Mutating a minibinder against an AGC-kinase C-terminal domain-containing protein

The target was an AGC-kinase C-terminal domain-containing protein, or possibly one domain of it: MIGPTGAVRVMVATKPVDFRKGAEGLAALVRETIRADPFDGAIYVFRAKRADRIKLVYWDGTGVCLFAKRLEDGEFRWPKIEDGTMRLSATQFSALLEGLDWKRVHTKETPAPALPG

The starting minibinder had 68 residues: PPLPREDRPLYSEPAREDGRPVYRIYLKKDAPEDLQRFIRFFARRVPGARVYEDPSGKHIVVAIPLPQ

Here is the predicted structure of the unmutated complex.
């Protein structure tokens, strides 16, 4: 996938959330905290306070879906920017999900909007 | 120690196809069903992505075009 226009949108919430929430609870956070529509087809990614856990929610056209993962070793390389959301490219997201350093994957300079300086 | 990458449910790497840079995601066919479901959803929504089986038959490959 290429940059922000017409592409799958992967939106990473940078503030940790309570992972006892299920799919519907995380969808509510998309609406309430991120101020986005959980049914818009984007992938919304959340972290717990412990950095080795990831949850994501997405609407697949028939329902709100959840995927959750805990790394066996190490921690996900979470963005260390201010509160809010950060958009990742498809390749950056794939790297994040593996626990790799997503900042080192090949991208054009523009798809990394969380790198303001 | 972590599994060798070809034994992992999901791994990825930069690659080239027909001289063009791509990013390949390898999904094992016996990966957990929720991961398979998610990767299929994701792949359908990445413009230009190609989905095919690797030569071993053990993986579904999603090849994402990279900017040149």
């Amino acid at each position: 996938m290429i940059g922000p226009t017409g592409a799958v949108r992967v939106m990473v919430a940078t503030k940790p959330v309570d992972f006892r929430k299920g799919a519907e609870g995380l969808a509510a956070l998309v609406r309430e905290t991120i101020r986005a529509d959980p049914f818009d087809g984007a992938i919304y990614v959340f972290r717990a306070k412990r950095a080795d856990r990831i949850k994501l929610v997405y609407w697949d056209g028939t329902g709100v879906c959840l995927f959750a993962k805990r790394l066996e070793d190490g921690e996900f390389r979470w963005p260390k920017i201010e509160d809010g959301t950060m958009r990742l490219s498809a390749t950056q997201f794939s790297a994040l999900l593996e626990g790799l350093d997503w900042k080192r994957v090949h991208t054009k300079e523009t798809p990394a909007p969380a790198l303001p300086g | 120690p972590p599994l060798p990458r070809e034994d992992r449910p999901l791994y990825s790497e930069p690659a080239r196809e027909d001289g063009r840079p791509v990013y390949r995601i390898y999904l094992k066919k016996d990966a957990p069903e929720d991961l398979q479901r998610f990767i299929r959803f994701f792949a359908r929504r990445v413009p230009g992505a190609r989905v095919y089986e690797d030569p071993s038959g053990k993986h579904i490959v999603v090849a994402i075009p990279l900017p040149q």

All structures and effects on binding described here were computed, not measured.

The first design made the binder mutation F42L, and predicted binding was reduced. From the binder's first helix, F42 had rested against target I43, A90 and F93. Leucine kept A90 and reached V8 but lost the others, and binder V46 also left target A90. In this setting, the smaller side chain apparently covered the hydrophobic surface less well. The starting sequence remained the template, the best design so far and the basis for the next.

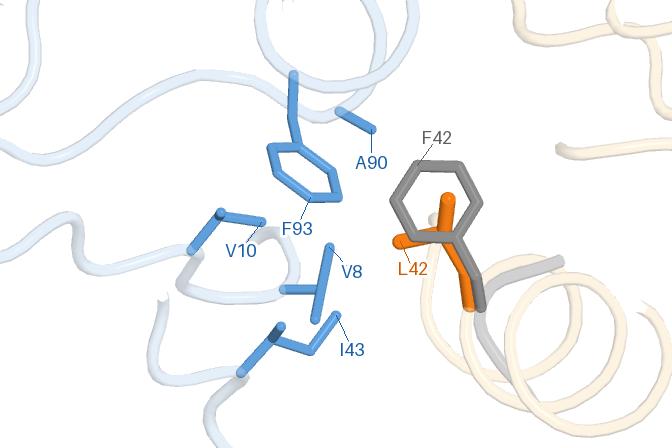
F42L with target V8, I43, A90 and F93, showing the old side chain in gray, the new in orange and target residues in blue. Only one of the repeated predictions is pictured each time, with dashes for its possible hydrogen bonds; the text counts only contacts that most of the models share.

F41Q, one position earlier in the helix, was predicted to weaken binding greatly. The phenylalanine had lain against target I43, Y58 and D60, whereas the glutamine variant could not be placed reliably. A polar amide was probably a poor substitute for a broad nonpolar ring.

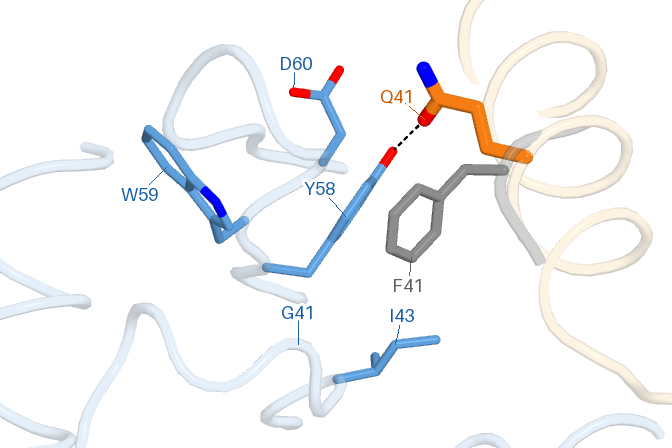
F41Q near target I43, Y58 and D60.

With F41D, predicted binding was also sharply reduced, and no dependable complex emerged. Aspartate removed the ring and may have brought a negative charge too close to target D60.

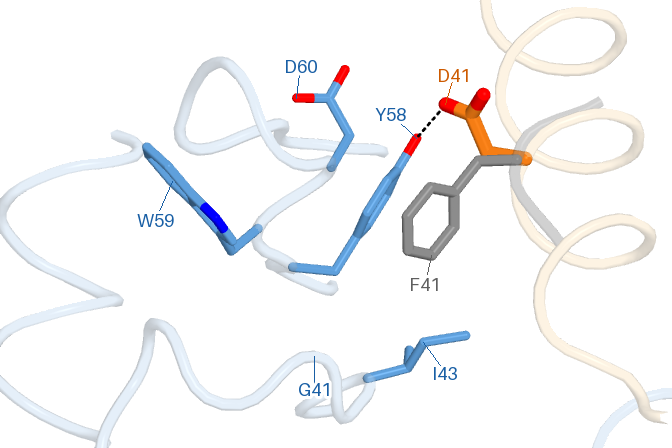
F41D with target I43, Y58 and D60.

Y11W+F42Q greatly reduced predicted binding. Binder Y11, in the first strand, had only grazed target E98, while F42 had occupied the hydrophobic patch around target F93. The variant's placement was uncertain, and the effects of the two mutations could not be separated.

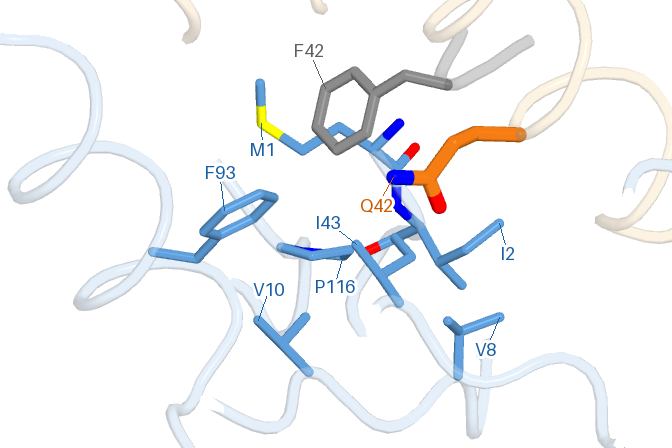
F42Q with target V8, I43 and F93.

F38L improved predicted binding. In the first helix, F38 had contacted target I43, L56, Y58 and F93. Leucine gave up I43, retained the rest, and added F67, L97 and a backbone hydrogen bond to Y58. Its branched side chain may have fitted this hydrophobic site better than a flat ring. This design became the template.

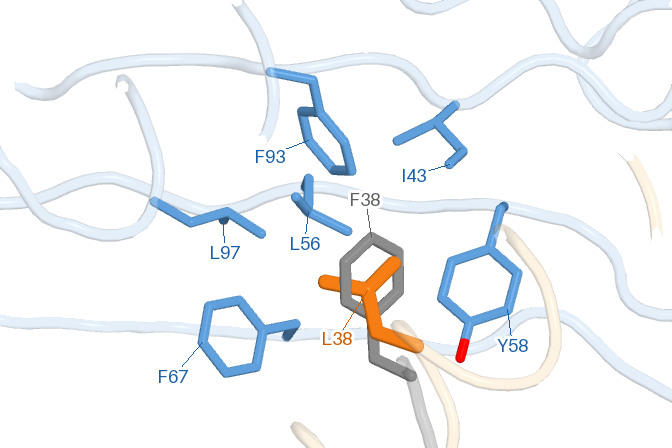
F38L among target I43, L56, Y58, F67, F93 and L97.

F41S was predicted to weaken binding substantially. Where the ring had spanned target G41, I43, Y58 and D60, serine touched only Y58. Binder R45 also lost its backbone-to-backbone hydrogen bond with target V8, while gaining a hydrogen bond to the backbone of target W59. The new bond evidently could not make up for the losses.

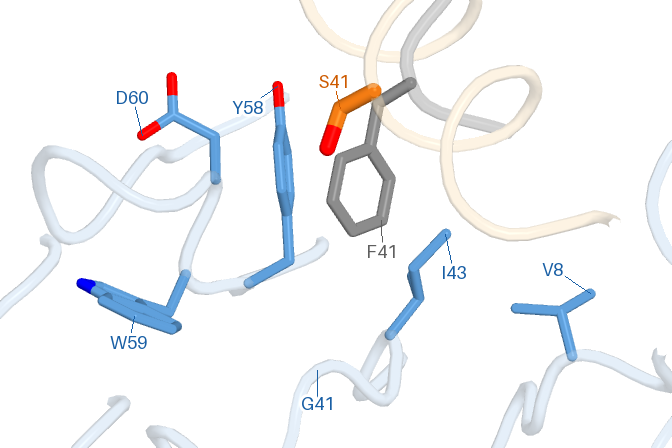
F41S with target V8, G41, I43, Y58, W59 and D60.

For L38D+F41I, predicted binding fell far below the template's, and the modelled complex was too uncertain to interpret. Aspartate put a charge where leucine had nestled among target L56, Y58, F67, F93 and L97, and isoleucine removed the ring beside target I43. Burying a charge is usually costly, but either mutation could have contributed.

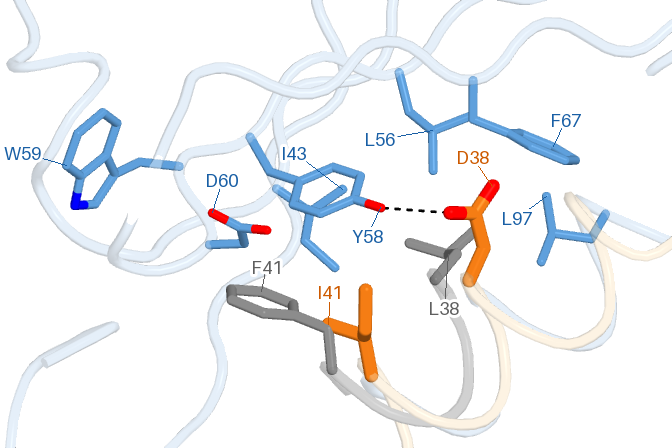
L38D+F41I with target I43, L56, Y58, D60 and F67.

Y23L+L38M reduced predicted binding. Binder Y23, in the second strand, had leaned on target T91, whereas leucine only brushed A90, T91 and S94. Methionine preserved all of L38's contacts, and binder P47 gained target G6. Looser contact at position 23 or methionine's greater flexibility might account for the decline.

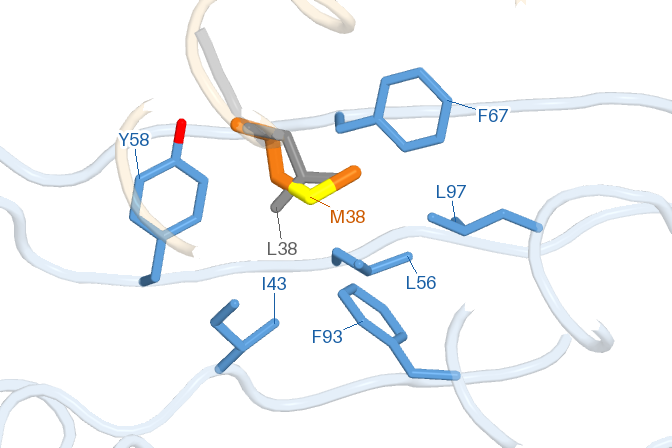
L38M among target L56, Y58, F67, F93 and L97.

Y23R+K58R was predicted to strengthen binding. Arginine at 23 lay against target T91 as tyrosine had, while binder loop position 58 made no lasting target contact with either side chain. Elsewhere, binder L66 picked up contact with T91. These modest differences did not clearly explain the gain or assign it to one mutation. Both were carried into the template.

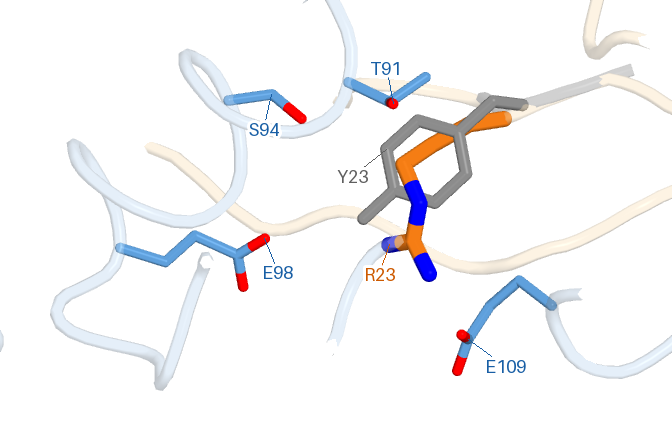
Y23R near target T91, S94, E98 and E109.

L10R, in the binder's first strand, strongly reduced predicted binding. Leucine had made a simple hydrophobic contact with target L97. Arginine still touched L97, hydrogen-bonded to S94 and its backbone, and formed a salt bridge with E98. The added contacts did not explain the result, although stripping water from a charged group can cost more than its new bonds repay.

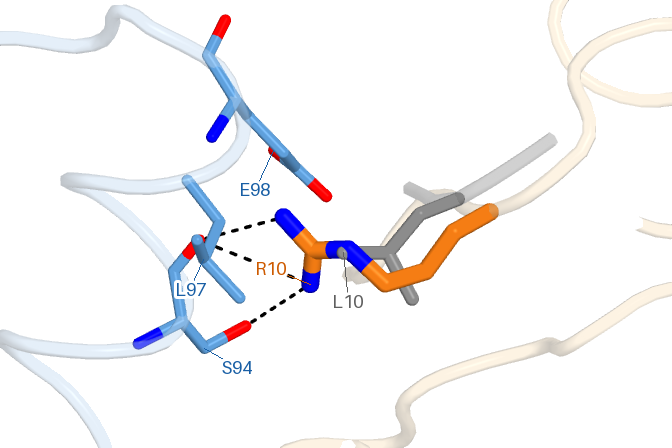
L10R beside target S94, L97 and E98.

L38A was predicted to weaken binding markedly. Alanine kept the contact and backbone hydrogen bond with target Y58 but no longer reached L56, F67, F93 or L97. A methyl group was probably too small to fill the site.

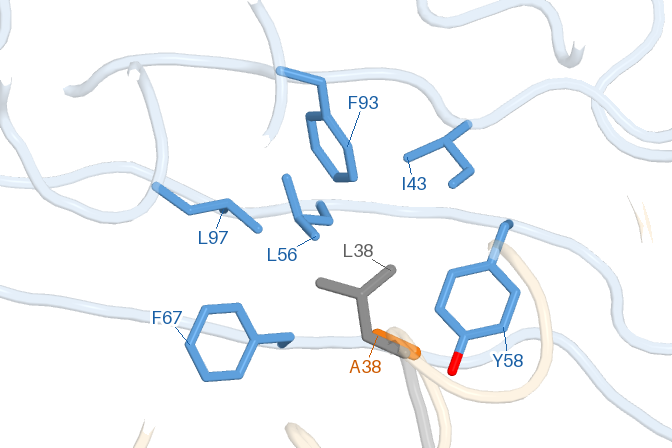
L38A with target L56, Y58, F67, F93 and L97.

F42L was tried again on the current template, and this time predicted binding was improved. Leucine lost target I43 but held V8, A90 and F93, the last of which it had missed in the first design. Binder R23 gained target V105, binder P47 gained target G6, and binder I64 shifted from target A90 to T91. Meanwhile, binder L38 and V46 lost target L97 and A90, respectively.

The same mutation thus had opposite effects in two backgrounds. Leucine at 38, one helical turn away, plausibly let the helix settle differently, although Y23R and K58R were also present by now. F42L joined the template.

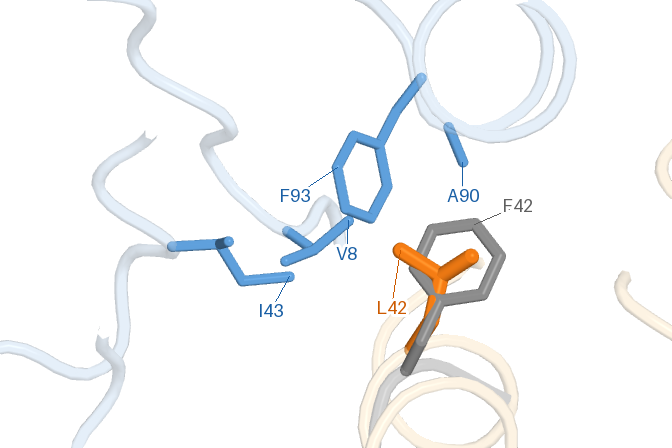
F42L with target V8, I43, A90 and F93.

Y11M caused a large reduction in predicted binding and left the binder without a reliable placement. Tyrosine's marginal contact with target E98 did not explain this. It may instead have supported the binder's own fold or the position of its first strand. The result also cautioned against blaming the earlier Y11W+F42Q outcome on position 42 alone.

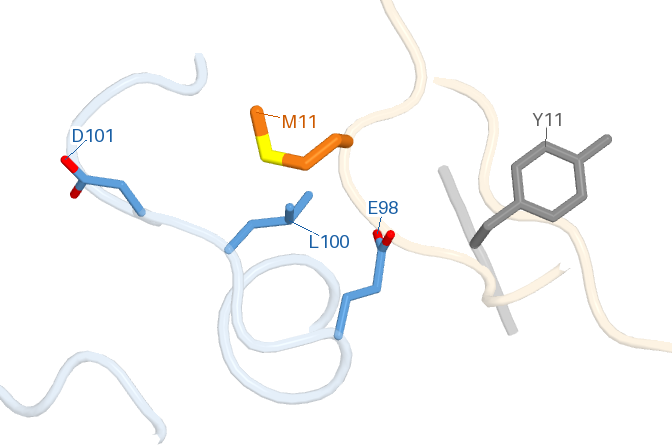
Y11M, laid onto the earlier design's pose, near target E98, L100 and D101.

P67E left predicted binding essentially unchanged. In the loop at the binder's C-terminal end, proline had touched target H106 and K108, and glutamate retained only K108. This position seemed tolerant of the exchange, but the template kept proline.

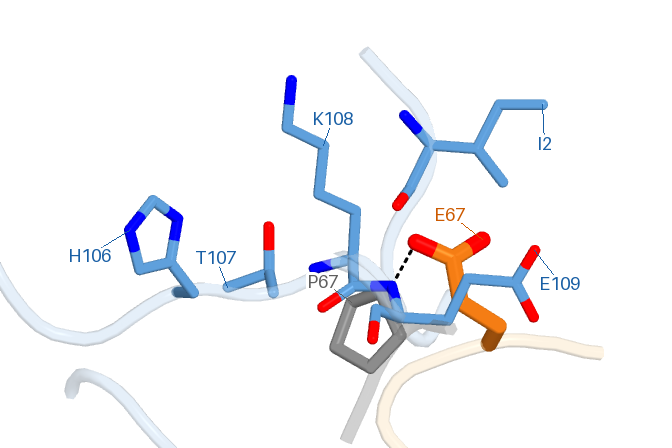
P67E near target H106 and K108.

With F41V, predicted binding was greatly reduced. Valine still met target Y58 and D60 but fell short of I43. New hydrogen bonds from binder R45 to the backbones of target G41 and W59 did not compensate, nor did contact between binder V46 and target V8. Hydrophobic character alone appeared insufficient here, suggesting that the ring's size and shape mattered.

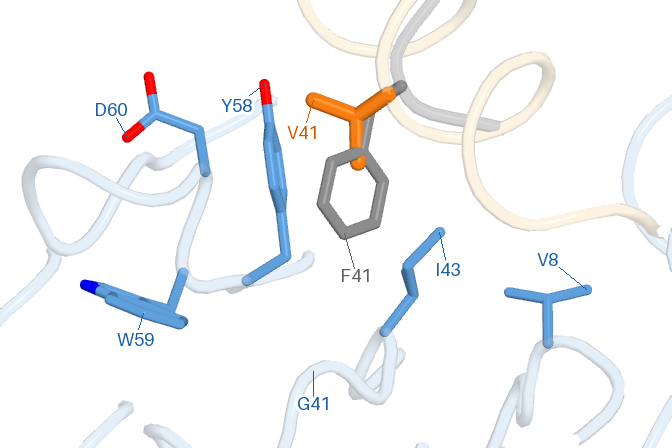
F41V with target G41, I43, Y58, W59 and D60.

L38F+V46F was predicted to weaken binding severely. L38 had sat among target L56, Y58, F67 and F93, while binder loop residue V46 had only skimmed target G6, V8 and A90. Two added rings may have crowded the interface, but no trustworthy arrangement was obtained to show this.

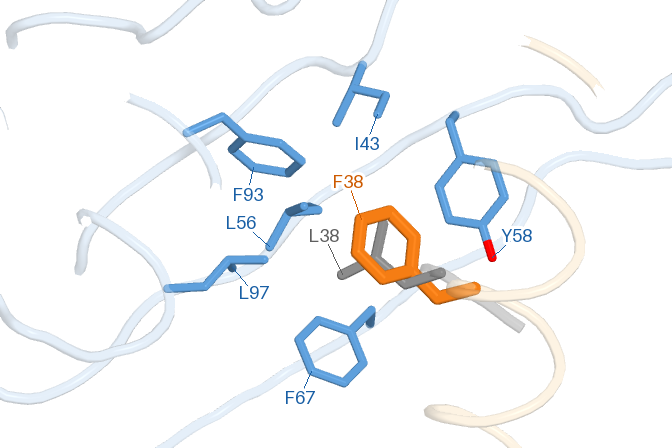
L38F with target L56, Y58, F67 and F93.

L42I+R45F, both in the first helix, sharply reduced predicted binding. Isoleucine kept target F93 and gained I43 but lost V8 and A90. Phenylalanine at 45 preserved arginine's contact and backbone hydrogen bond with target V8 and added I2. Isoleucine's branching near the backbone may have suited the helix poorly, or losing arginine may have mattered; neither mutation was tested alone.

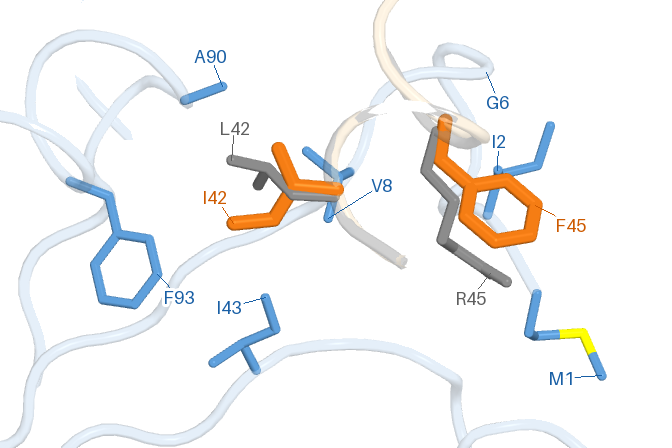
L42I+R45F with target I2, V8, I43, A90 and F93.

The best design overall carried Y23R+F38L+L42 in place of F42, together with K58R, and its predicted binding was greatly improved over the start: PPLPREDRPLYSEPAREDGRPVRRIYLKKDAPEDLQRLIRFLARRVPGARVYEDPSGRHIVVAIPLPQ

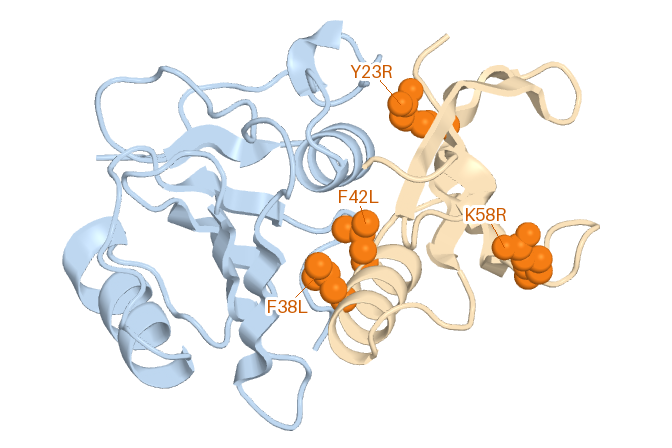
The final complex, with the target in pale blue, the binder in pale orange and side chains that differ from the start as orange spheres.

Against this target, the predictions favor a binder helix with closely fitted hydrophobic side chains at positions 38, 41 and 42. They favor leucine at 38 against target L56, Y58, F67 and F93, and phenylalanine at 41 across target I43, Y58 and D60. Leucine at 42, facing target V8, A90 and F93, was preferred only once the binder carried L38, R23 and R58.

Around that core, the predictions favor keeping binder L10 against target L97, binder Y11 despite its scant contact, and the R23 and R58 pair. The best model also retained hydrogen bonds from binder S12 to target E98 and between the backbones of binder R45 and target V8, though their value was not isolated. The predictions argue against smaller or polar replacements at 41, alanine at 38 and arginine at 10. Less certainly, because the evidence came from paired mutations, they disfavor a charge at 38, glutamine or isoleucine at 42, and added bulk at 38 and 46.